# Designing a minibinder for a carboxymuconolactone decarboxylase-like protein

Target, a carboxymuconolactone decarboxylase-like domain-containing protein from Pseudomonadota: MSRISPLSAPYPQDIQTAFDRIMGPGVPPLVLFSTLAKSERAWRKFMGGSLLDGSVLTLRQRELVINRVCARTGCEYEWGVHVLAFSKAAGLSREDIAETLRYPLNGTHWSADEAALLSTIDSLHDRATLSTAEFELAREHLNEEQILEVLMLAGFYRTVSYIANGLDLPLEKHAARFSAFNPG

Starting binder, 68 residues: SEELDKEVFDAILSRVNIESLKDYDFDTFDFDDFQELADANPNVTPFELMFLVTYLSEHPDELKKYLQ

The target site includes a loop from G24 to P28, a largely nonpolar patch around M23, L30, V81, L84 and A85, the basic residues K88 and R94, and a polar stretch from E172 to H174. Every structure here is modelled, and every statement about binding comes from a prediction rather than a measurement. Each candidate changes the binder and is compared with the parent, the best design so far.

## Helix 4 and the surrounding contacts

Candidate 1 changes F to I at position 47, E to F at 48 and E to R at 58. F47 lies against target M23, L30, V81 and A85, E48 meets target G24 and V27, and E58 pairs with target K173. What follows?

Prediction: Computed binding goes down sharply. I47 no longer reaches V81 or A85, F48 keeps only V27, and R58 loses the salt bridge. Poorer filling and like charges may both contribute.

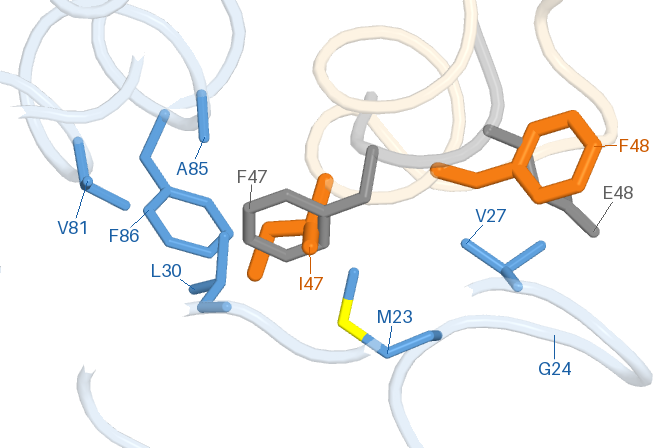
F to I at 47 and E to F at 48 near target M23, V27, V81 and A85, with old side chains gray, new ones orange and target residues blue. Throughout, dashed lines are the polar contacts of just the one model drawn; the text follows the consensus of the predictions, so the two can differ.

Candidate 2 changes D to L at position 5, in helix 1, and V to L at 53, in helix 4. Neither original residue touches the target consistently. Does leucine matter here?

Prediction: Computed binding stays about level. L5 reaches target P28 and L53 reaches target H174, so added contacts alone do not ensure a gain.

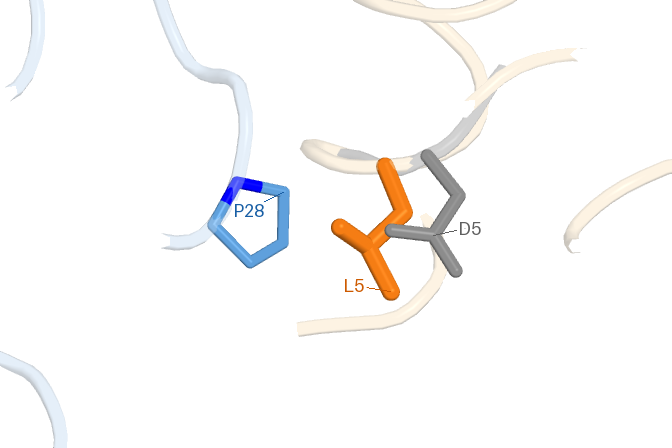
D to L at 5 beside target P28.

What about F to W at both positions 29 and 51? Loop residue F29 touches target H174, while F51 rests on target V27 and P28.

Prediction: There is little difference in computed binding. Both tryptophans preserve those contacts, and W29 adds target L84 as binder F31 loses it. Both sites seem to accept larger rings.

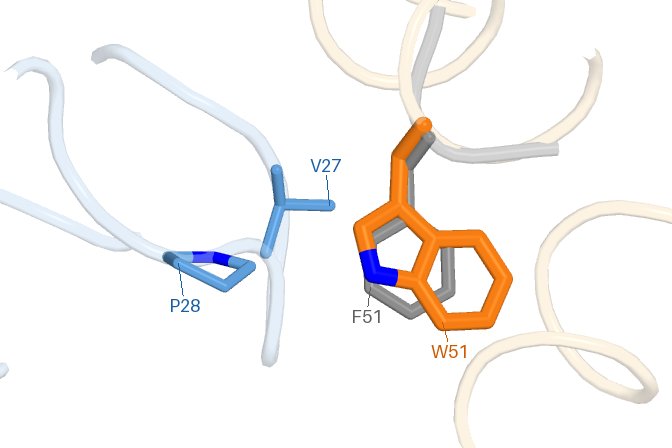
F to W at 51 beside target V27 and P28.

## Helix 3 and its neighbors

Candidate 4 changes F to M at position 29, beside target H174, and F to L at 34, against target L84. Are these rings needed?

Prediction: Computed binding holds roughly steady. M29 has no lasting contact, but L34 touches both L84 and H174, perhaps compensating.

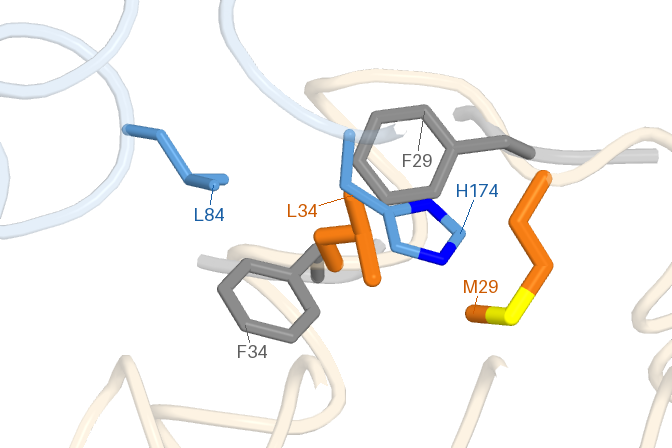
F to L at 34 and F to M at 29 near target L84 and H174.

Candidate 5 changes F to E at position 31 and F to M at 47. F31 sits among target V83, L84, I97 and F181, and F47 spans target M23, L30, V81 and A85. How does it fare?

Prediction: Computed binding goes down steeply. E31 keeps only F181 of its partners, though it gains target A176 and a backbone hydrogen bond to target R177. M47 loses V81. A charge probably suits the greasy site poorly, but the two effects cannot be separated.

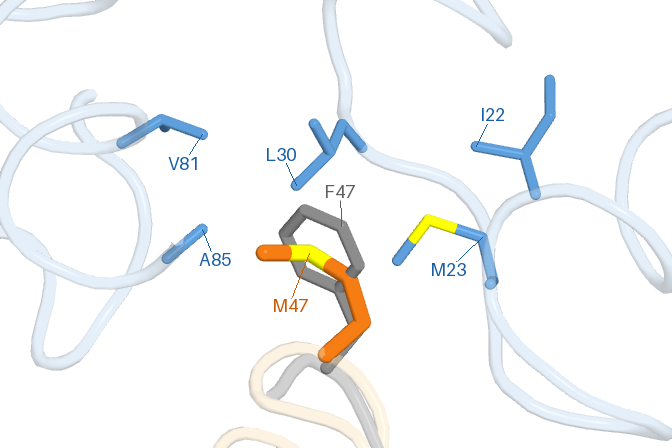
F to M at 47 among target M23, L30, V81 and A85.

Candidate 6 combines I to S at position 12 with F to L at 34. I12, in helix 1, only grazes target V27, while F34 contacts target L84. What happens?

Prediction: Down goes computed binding, by a wide margin. S12 and L34 keep much the same contacts, though binder F31 loses target I97 and binder M50 loses L84. Since candidate 4 tolerates L34, suspicion falls on S12, which may weaken the binder's own core.

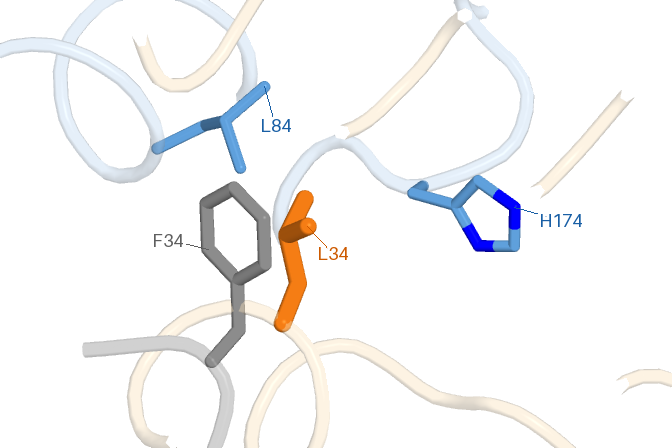
F to L at 34 near target L84 and H174.

## Helix 4 and the binder's loops

Candidate 7 changes F to R at position 29, next to target H174, and F to Y at 47, in the pocket by target M23 and V81. What is the effect?

Prediction: Computed binding goes down. Both residues retain their partners, so the contacts do not explain it. Burying a tyrosine hydroxyl or adding a positive charge could be costly.

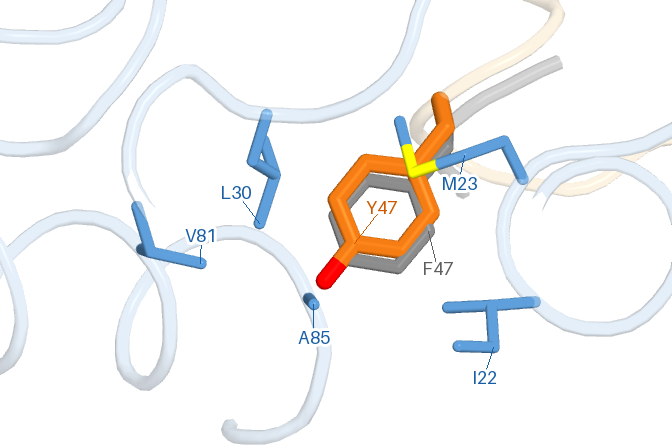
F to Y at 47 among target I22, M23, L30, V81 and A85.

Candidate 8 changes D to N at position 32, E to P at 48 and F to Y at 51. D32 pairs with target R94, E48 meets target G24 and V27, and F51 covers target V27 and P28. Which way does it move?

Prediction: Computed binding goes down a long way. Y51 keeps its contacts, but neutral N32 forfeits the salt bridge and P48 shifts to target M23. Proline may also disturb helix 4.

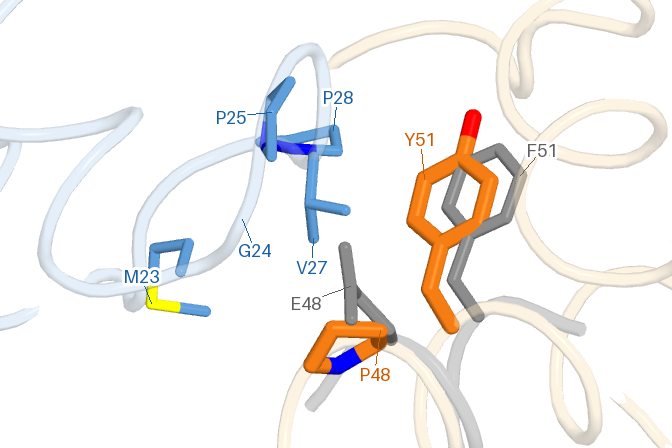
E to P at 48 and F to Y at 51 along target M23 to P28.

Candidate 9 changes Q to K at position 35, E to D at 48 and M to H at 50. Q35 hydrogen-bonds to the backbone of target L84 and K88, E48 touches target G24 and V27, and M50 touches target L84 and H174. What results?

Prediction: By a large step, computed binding goes down. H50 keeps both partners, but K35 disengages and D48 scarcely reaches the target. The lost hydrogen bonds and shorter acid are plausible causes.

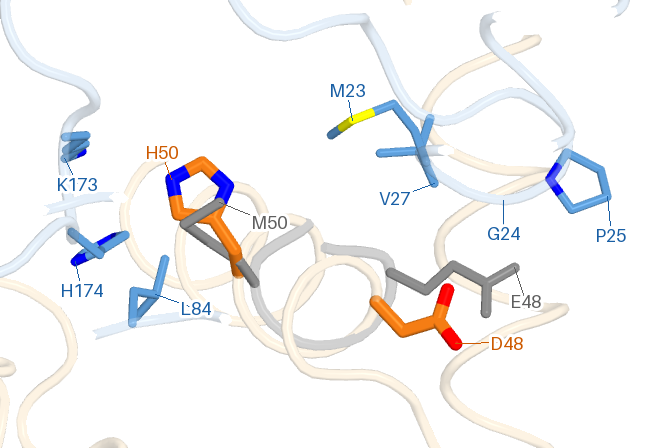
M to H at 50 and E to D at 48 near target M23, V27, L84 and H174.

Candidate 10 changes F to K at position 29, T to H at 45 and E to K at 48. F29 touches target H174, loop residue T45 hydrogen-bonds to the target M23 backbone, and E48 meets target G24 and V27. What do you expect?

Prediction: Computed binding goes down heavily. K29 and H45 lose steady contact, and K48 merely brushes the target. Every replacement of E48 accompanies a large drop, suggesting it matters, although it is never changed alone.

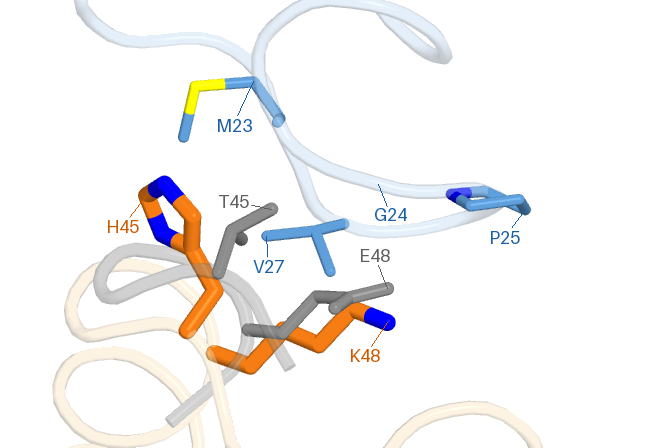
E to K at 48 and T to H at 45 near target M23, G24 and V27.

## Helix 1 and the charged edges

Candidate 11 changes D to L at position 5, which lacks a steady partner, and V to A at 8, which faces target G26. How does this pair do?

Prediction: Computed binding goes up, and this becomes the parent. L5 lies against target P28, and A8 retains G26. Elsewhere, binder F47 gains target I22 and binder T45 loses its hydrogen bond. Since L5 brings no gain in candidate 2, the smaller alanine may help the helix settle against the loop.

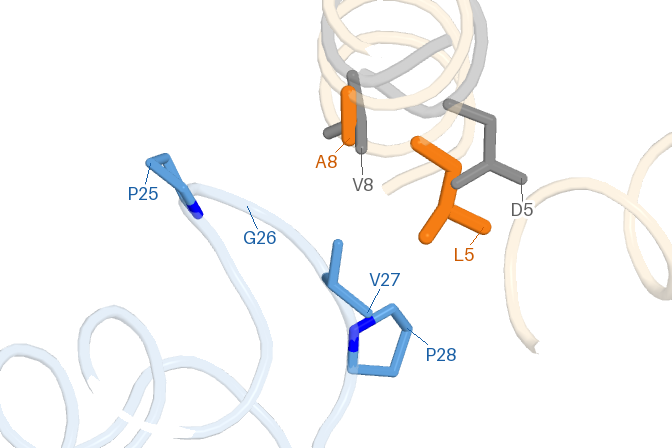
V to A at 8 and D to L at 5 along target P25 to P28.

Candidate 12 changes F to D at position 31, D to Y at 32 and Q to V at 35. The old residues respectively fill the site by target V83 and I97, pair with target R94 and hydrogen-bond to the target L84 backbone. What is the outcome?

Prediction: Computed binding goes down markedly. D31 takes over the R94 salt bridge and Y32 hydrogen-bonds to R94, but D31 keeps only target F181 from the nonpolar site and V35 loses contact. The new polar links apparently cannot offset these losses.

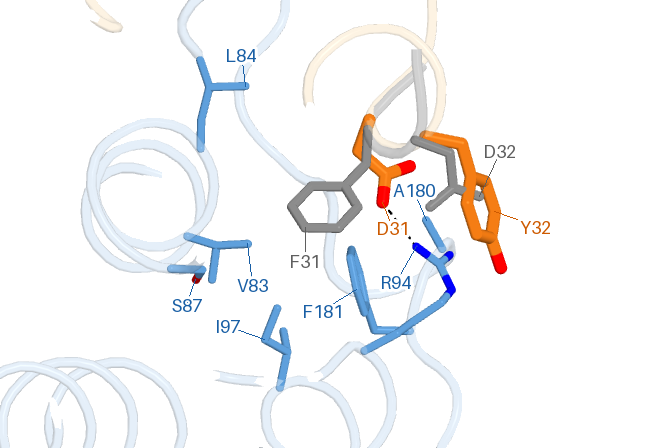
F to D at 31 and D to Y at 32 near target V83, R94, I97 and F181.

Candidate 13 changes A to R at position 11, M to R at 50 and T to I at 54. A11 has no steady partner, M50 touches target L84, and T54 skims target K173 and H174. What do longer side chains do?

Prediction: Computed binding goes up, making this the parent. R11 rests on target P25 and hydrogen-bonds to its backbone. R50 keeps L84, forms a salt bridge with target E172 and hydrogen-bonds to the K173 backbone. I54 packs against K173 and H174. Greater reach and complementary charge probably help, though no single change can be credited.

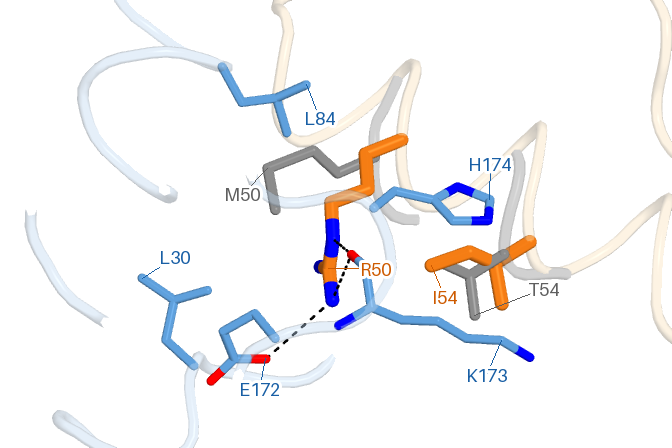
M to R at 50 and T to I at 54 near target L84, E172, K173 and H174.

Candidate 14 changes L to D at position 5, A to V at 8 and F to I at 29, whose current partners are target P28, G26 and H174, respectively. What comes of restoring two starting residues alongside a new one?

Prediction: Computed binding is essentially unchanged, and the parent stays. D5 loses P28, while V8 and I29 keep their partners. L5 and A8 thus seem dispensable in this background, unless I29 masks a loss.

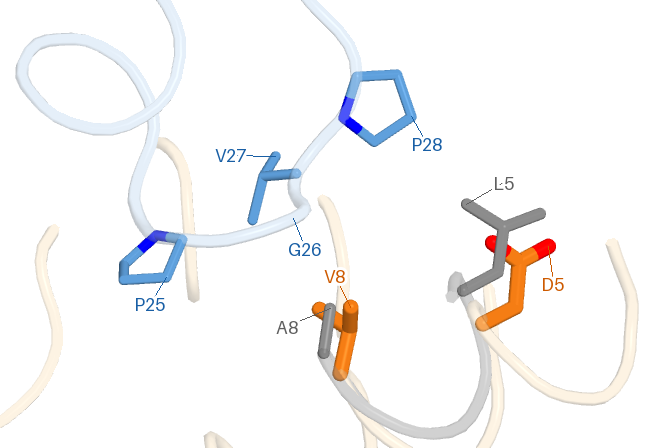
A to V at 8 and L to D at 5 along target P25 to P28.

Candidate 15 changes R to Y at positions 11 and 50, and F to V at 29. R11 engages target P25, R50 engages target L84, E172 and K173, and F29 touches target H174. How does it compare?

Prediction: Computed binding goes down substantially. Y11 still touches P25 but loses the hydrogen bond, and Y50 replaces the E172 salt bridge with a hydrogen bond. V29 keeps H174. The arginines' polar interactions are the likelier loss.

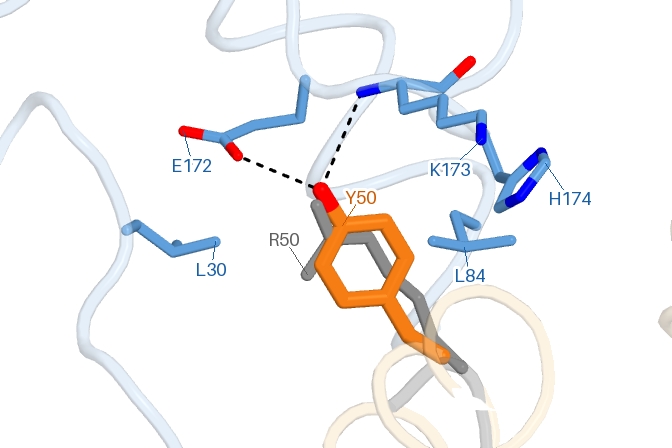
R to Y at 50 near target L84, E172, K173 and H174.

## The interface as a whole

The best design is candidate 13, which carries L5, A8, R11, R50 and I54. Its modelled interface is confident, and its computed binding exceeds that of the start.

Final binder: SEELLKEAFDRILSRVNIESLKDYDFDTFDFDDFQELADANPNVTPFELRFLVIYLSEHPDELKKYLQ

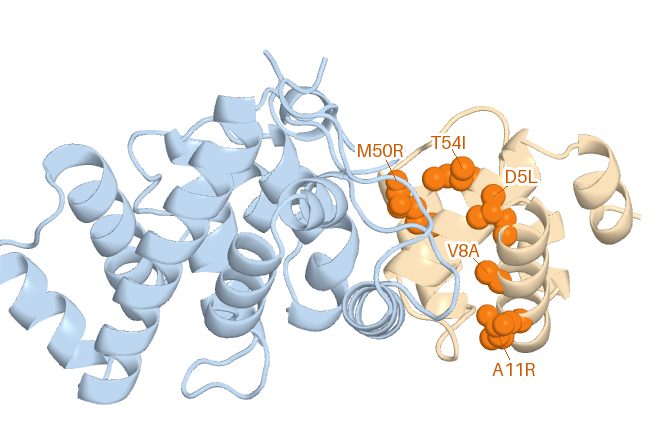
The final complex, with the target pale blue, the binder pale orange and side chains that differ from the start as orange spheres.

Although the changes are always tested in groups, the predictions favor two phenylalanine anchors: binder F31 against target V83, I97 and F181, and binder F47 against target M23, L30, V81 and A85. Around them, they favor keeping binder D32 for target R94, Q35 for the target L84 backbone and E48 beside target G24. Arginines at binder positions 11 and 50 suit target P25 and E172, while binder I54 and E58 complement target K173.

Binder positions 29, 34 and 51 appear to accept some other large nonpolar side chains. The predictions argue against acids at 31, smaller or more polar residues at 47, replacing E48, and serine at 12, even though that position hardly touches the target.